Side-chain changes at the interface of a nanobody with a Paludisphaera acyl carrier protein

The surface covered by the binder was a mostly helical face of the acyl carrier protein from Paludisphaera, where a strip of nonpolar side chains lay among acidic residues and an arginine. The binder was a nanobody (VHH) of 116 residues. All complexes were modelled, and the binding outcomes were predicted from those models rather than measured.

Target sequence: MIQSKTAANDFDGAMSAVSELIRTVSEKARTKVITPGTLLLEDLALDSLDMVRVVMLIEDRYGVSLDLDVVAEMKSVDDVARSLVQQSRSAA

Starting binder: EVQLVESGGGLVQAGGSLRLSCAASGSIVGIYVMGWYRQAPGKQRVVVASIRSNGRISYSNSVKGRFTISRDNAKNTVYLQMNSLKPEDTAVYYCWLERSVDDLYWGQGTQVTVSS

Numbering runs sequentially along each chain and follows no antibody scheme. Residues belong to the binder unless attributed to the target.

At the start, framework residues Y37, R45 and V47 gathered around target L49 together with W96 of CDR3, and R45 formed salt bridges with target D47 and D50. Y32 and V33 of CDR1 lay against target M56. In CDR2, R52 and R56 paired with target E59, while in CDR3, E98 and D102 paired with target R53. Each trial was made from, and compared with, the best design so far, called the baseline.

Trial 1 combined V33M, Y59F and V101L. Should these be adopted, the prediction ran, the target would be held more weakly. In CDR1, methionine kept the contact with target M56 and added target V52. In CDR2, F59 lost the tyrosine's faint contact with target D69, and in CDR3, L101 rested on target L57 as valine had. These small differences did not explain the decline, and the mutations were dropped.

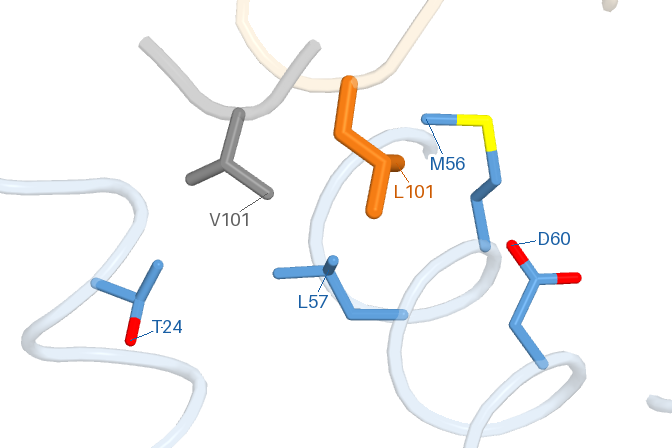
V101L near target T24, M56, L57 and D60, with the old side chain in gray, the new one in orange and target residues in blue. In every panel, a dashed line is a polar contact in that particular model; the text follows the consensus of the predictions, so the two can differ.

Trial 2 made R52Y, which left the predicted strength of the interaction essentially undisturbed. The CDR2 arginine had lain against target M56 and formed salt bridges with target E59 and D60. Tyrosine instead met target L68, in a shifted pose where Y32 hydrogen-bonded to target E59. The new contacts apparently made up for those lost, and the baseline stayed.

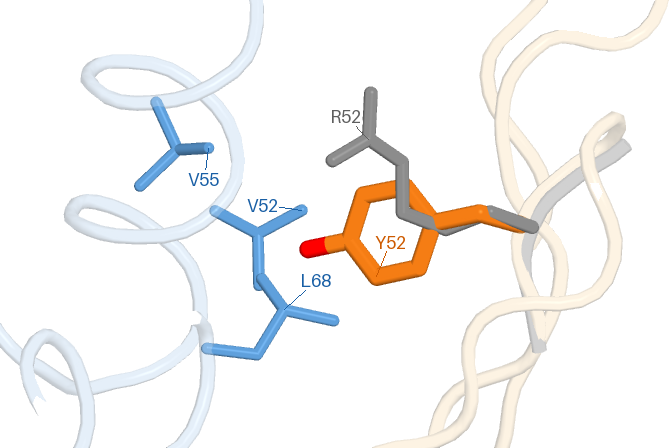
R52Y with target V52, V55 and L68, the old binder laid onto the new pose.

The R52W variant of trial 3 was expected to show stronger binding than the baseline. Tryptophan also gave up the salt bridges, but it spread across target V52, V55, M56 and L68. Nearby, V33 moved from target M56 to target V52, and Y32 gained a hydrogen bond to target E59. The broad indole probably covered this nonpolar patch better than arginine or tyrosine could. R52W was carried forward.

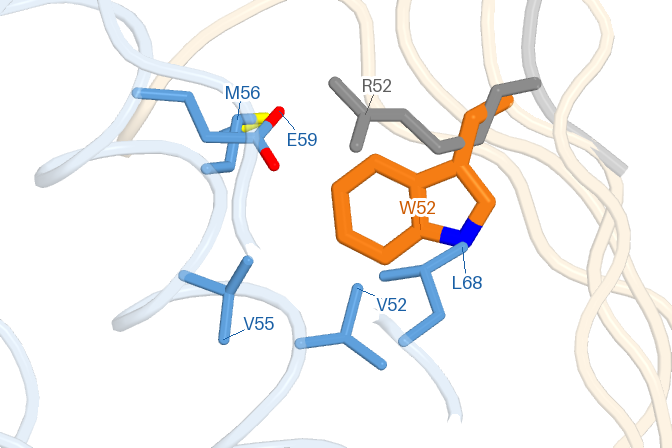
R52W with target V52, V55, M56, E59 and L68, the old binder laid onto the new pose.

In trial 4, W52N, S58E and E98L together were predicted to reduce affinity greatly compared with the baseline. No reliable pose emerged. The mutations removed the indole, placed a charge where S58 of CDR2 had met the nonpolar target L68, and took away the carboxylate that E98 had paired with target R53. Any of these could have contributed, and none was kept.

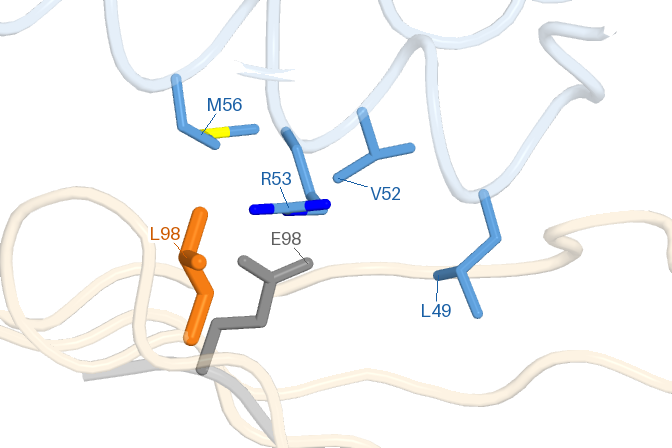
E98L with target L49, V52, R53 and M56.

The V33L mutant of trial 5 was computed to bind far less avidly than the baseline. Leucine lay against target M56, whereas valine had met target V52. W52 lost its contacts with target V52 and V55, and Y32 lost its hydrogen bond to target E59. Although other contacts formed, the longer side chain seemed to unseat the tryptophan, and valine was retained.

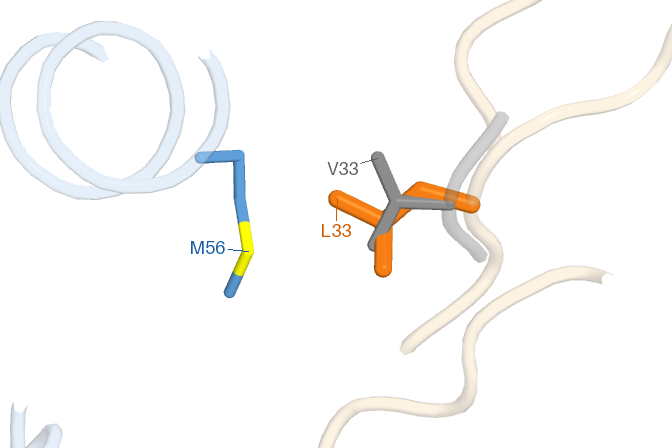
V33L with target M56, the old binder laid onto the new pose.

Trial 6 assessed R56H, I57Q and V101W; the predicted effect was severely detrimental. The variant could not be placed with confidence. In the baseline, R56 had formed a salt bridge with target E59 and a hydrogen bond to the backbone of target L66, I57 had grazed target L68, and V101 had met target L57. Histidine, shorter and mostly neutral, was unlikely to replace the arginine's bonds, though the trial did not separate the three effects. The baseline stood.

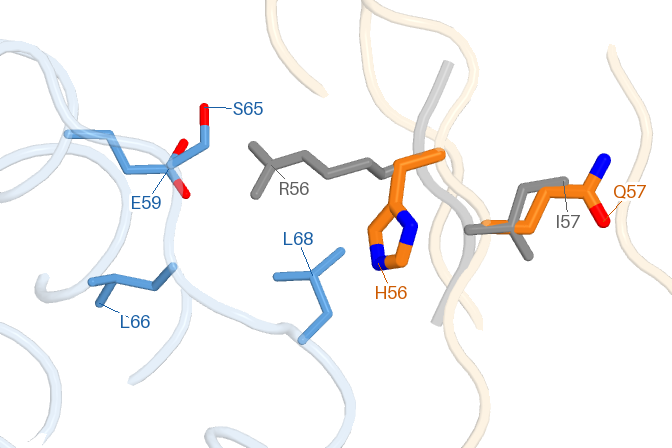
R56H and I57Q with target E59, S65, L66 and L68, the variant laid onto the earlier design's pose.

Were V101K of trial 7 adopted, the model indicated, the target would be held about equally tightly. Valine had rested on target L57, and lysine found no lasting partner. That small nonpolar contact from CDR3 therefore appeared to be worth little. The mutation was not kept.

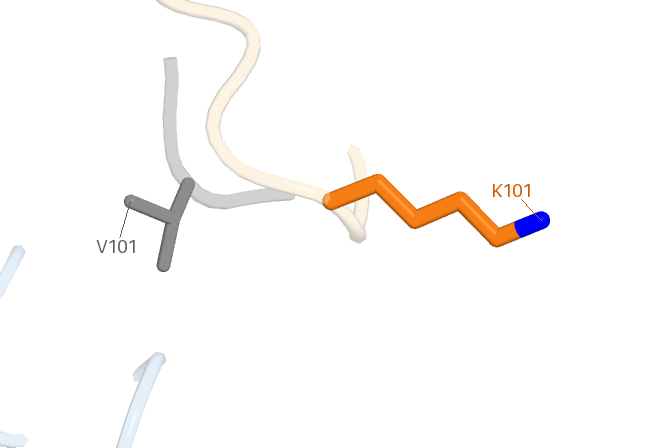
V101K, the old binder laid onto the new pose, with no target residue close enough to be drawn.

Due to V101W in trial 8, the modelled interaction was reinforced. Where valine had reached only target L57, tryptophan also covered target T24, V25 and R53, and its backbone hydrogen-bonded to that arginine. D102 lost its salt bridge with target R53, while V33 regained target M56. The large ring probably helped by burying surface beyond the reach of valine. V101W joined the baseline, and its effect alone suggested that the loss in trial 6 had come from the CDR2 mutations.

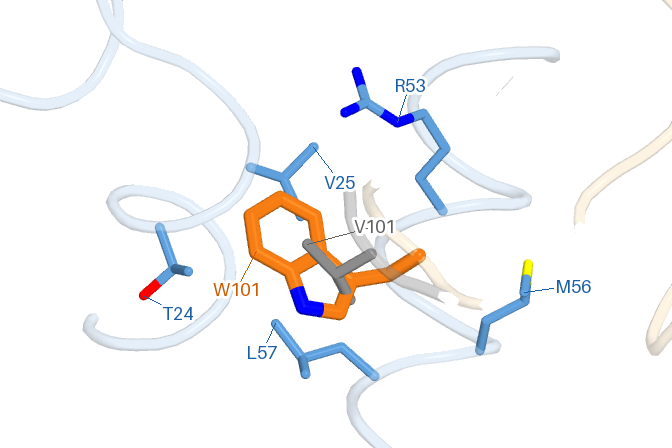
V101W with target T24, V25, R53, M56 and L57.

The V33R variant of trial 9 was expected to show much weaker binding than the baseline. Valine had sat against target V52 and M56, and with arginine no dependable pose was found. A long, charged side chain may have been hard to fit among the neighbours present in this design. The variant was set aside.

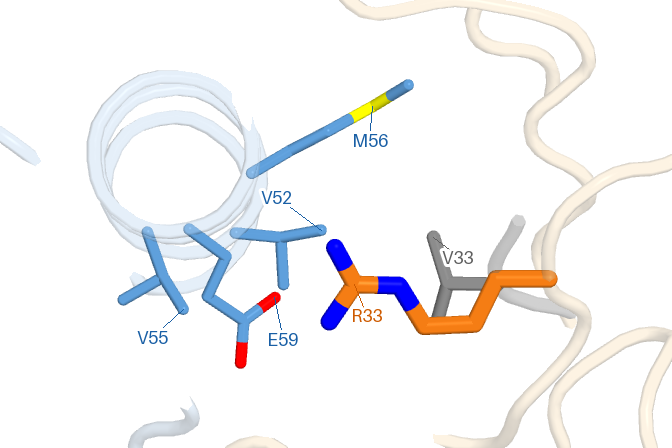
V33R with target V52, V55, M56 and E59.

In trial 10, W96L was predicted to reduce affinity sharply relative to the baseline. The CDR3 tryptophan had spanned target L49 and V52, and the leucine variant gave no trustworthy complex. Leucine is also nonpolar, so the size and flat shape of the indole were probably what mattered. W96 stayed.

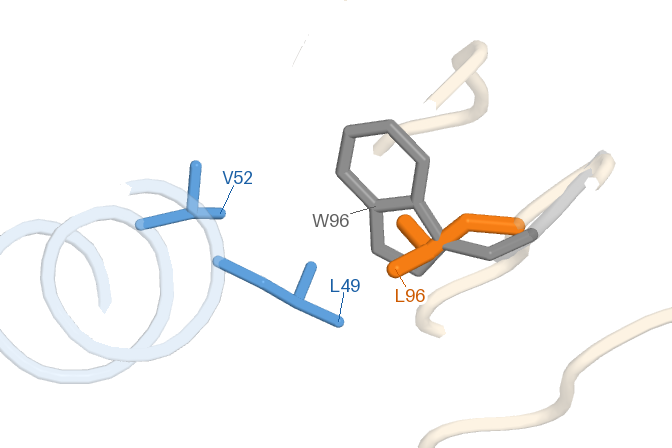
W96L with target L49 and V52, the variant laid onto the earlier design's pose.

The D102I mutant of trial 11 was computed to bind less avidly than the baseline. Both aspartate and isoleucine only brushed target R53. However, the adjacent W101 lost its contact with target V25 and its backbone hydrogen bond to target R53, and V33 came away from target M56. Aspartate may thus have helped indirectly, by supporting the shape of CDR3, and it was retained.

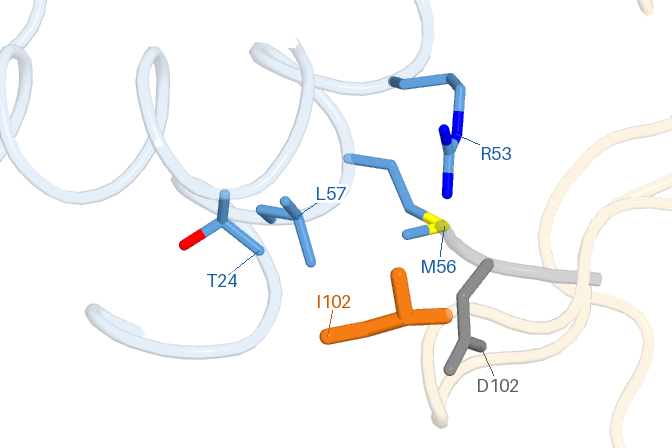
D102I with target T24, R53, M56 and L57.

Trial 12 evaluated Y32L, R56W and D102N; the computed verdict was strongly detrimental. The pose was left uncertain. Y32 had lain on target M56 and hydrogen-bonded to target E59, R56 had paired with the same glutamate, and D102 had scarcely reached the target. Removing both partners of target E59 was a plausible cause, but no single mutation could be blamed. All three were discarded.

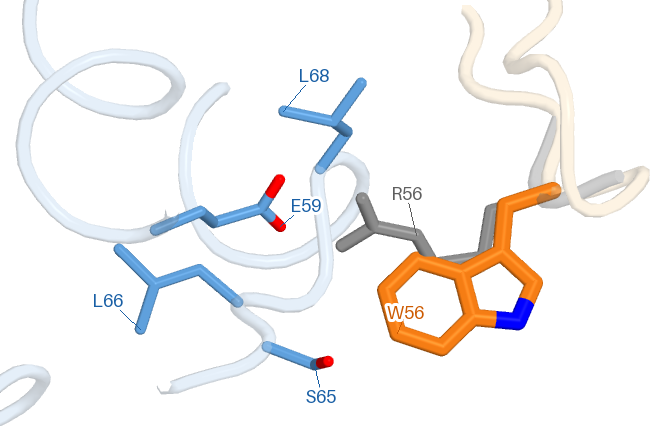
R56W with target E59, S65, L66 and L68.

Trial 13 combined V33R, S58G and E98G, and with these adopted the target was predicted to be held more tightly. R33 left target V52, lay along target M56 and formed a salt bridge with target D60. The glycines gave up the packing of S58 on target L68 and the salt bridge of E98 with target R53, keeping only marginal contacts. Framework residues Q44 and V47 gained target L41 and V52, respectively, while Y32 lost target M56 and E59, and W52 lost target V52.

Since V33R alone had fared far worse than the same baseline, its effect depended on one or both glycines. Removing E98, which had also touched target M56, may have made room for the arginine, although no variant tested this separately. All three mutations were carried forward.

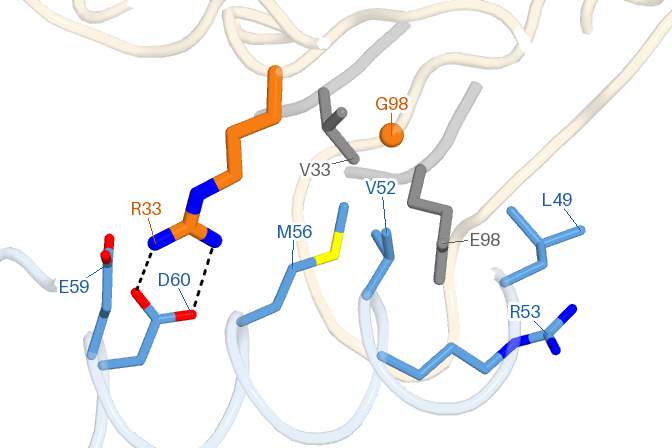
V33R and E98G with target L49, V52, R53, M56, E59 and D60.

Owing to W96F in trial 14, the modelled interaction was badly undermined. Phenylalanine met target V52 and M56 rather than target L49 and V52, and the pose shifted. Y37 also left target L49, and R33 lost both target M56 and its salt bridge with target D60. As with leucine, a smaller side chain seemed unable to keep the binder seated, even though this one was aromatic. The baseline was unchanged.

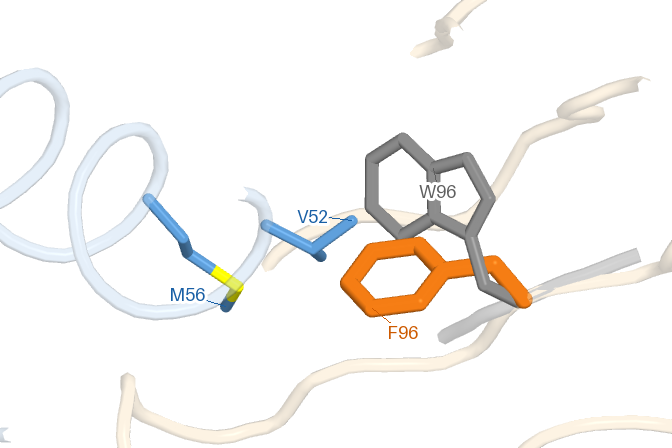
W96F with target V52 and M56, the old binder laid onto the new pose.

The S100T variant of trial 15 was expected to show binding on par with the baseline. This CDR3 serine had only skimmed target M56 and D60, and threonine skimmed target M56 alone. The added methyl group apparently found little to bury, and serine remained.

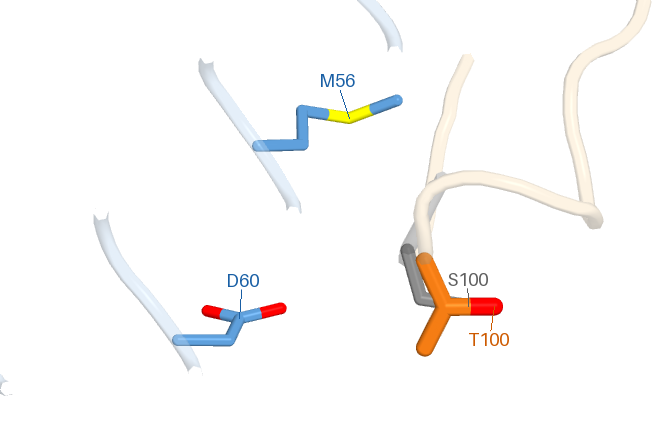
S100T with target M56 and D60.

In trial 16, R56Y was predicted to lower affinity greatly compared with the baseline. Tyrosine still lay against target S65, but the salt bridge with target E59 and the hydrogen bond to the backbone of target L66 were gone. This single mutation suggested that the site needed the charge and reach of arginine, in agreement with the combinations containing histidine or tryptophan here. R56 was kept.

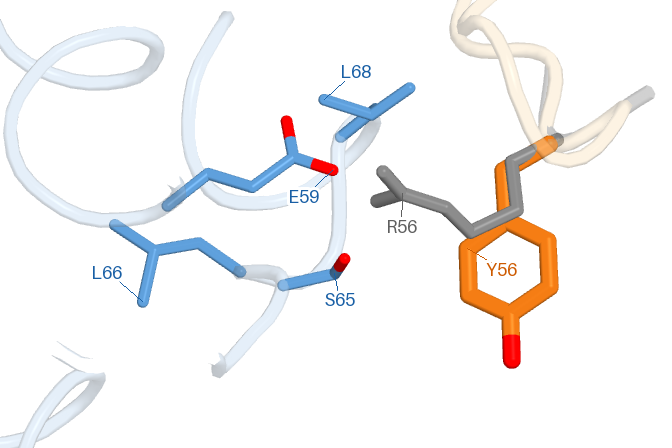
R56Y with target E59, S65, L66 and L68.

The W52R mutant of trial 17, which restored the starting residue, was computed to bind less avidly than the baseline. Tryptophan had covered target M56, E59 and L68. Arginine instead formed a salt bridge with target E59 and hydrogen bonds to target S65 and the backbone of target L66. R56 lost those same partners and turned to target D67. The new arginine thus seemed to displace its neighbour while sacrificing nonpolar burial, and it was not adopted.

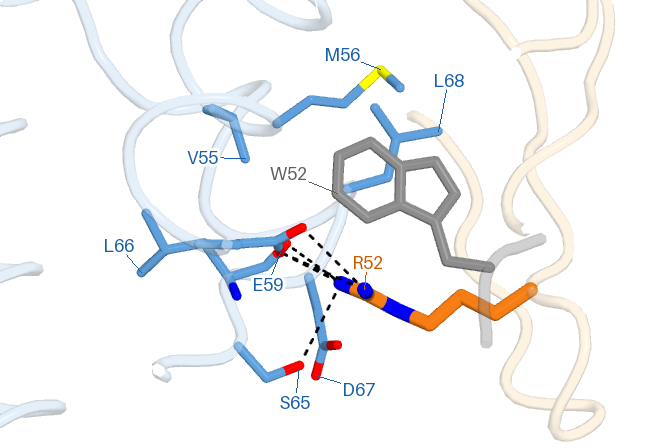
W52R with target V55, M56, E59, S65, L66, D67 and L68.

The best design overall was that of trial 13, carrying V33R, R52W, S58G, E98G and V101W. It was predicted to bind far better than the starting design, and its interface was modelled with confidence.

Final binder: EVQLVESGGGLVQAGGSLRLSCAASGSIVGIYRMGWYRQAPGKQRVVVASIWSNGRIGYSNSVKGRFTISRDNAKNTVYLQMNSLKPEDTAVYYCWLGRSWDDLYWGQGTQVTVSS

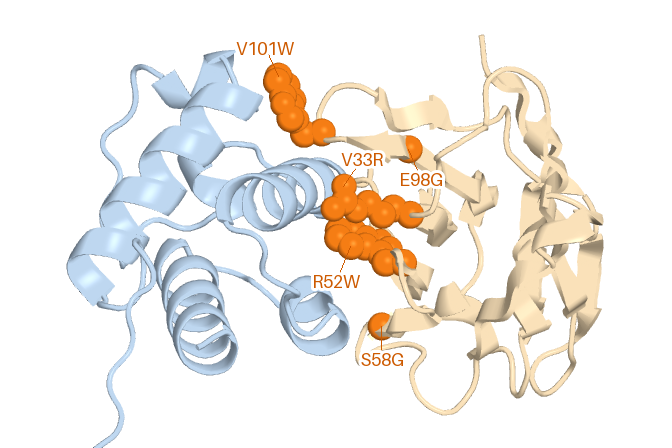
The whole final complex, with the target in pale blue, the binder in pale orange and the side chains that differ from the start as orange spheres.

The predictions favored large aromatic side chains over the target's nonpolar strip: W96 on target L49 and V52, W52 on target M56 and L68, and W101 on target T24, V25, R53 and L57. Around these they favored positive charges facing the acidic residues, most clearly R56 at target E59. R33 at target D60 was favored only in the company of G58 and G98. The framework completed the modelled interface, with Y37, V47 and W106 on target L49, R45 at target D47 and D50, and K64 at target D69, although these positions were never varied.

The predictions argued against shrinking W96, replacing R56, returning W52 to arginine, putting isoleucine at position 102, or enlarging V33 on its own. On this target, they favored broad indole packing even at the cost of a salt bridge, with arginine placed where it could reach an acidic partner without disturbing its neighbours.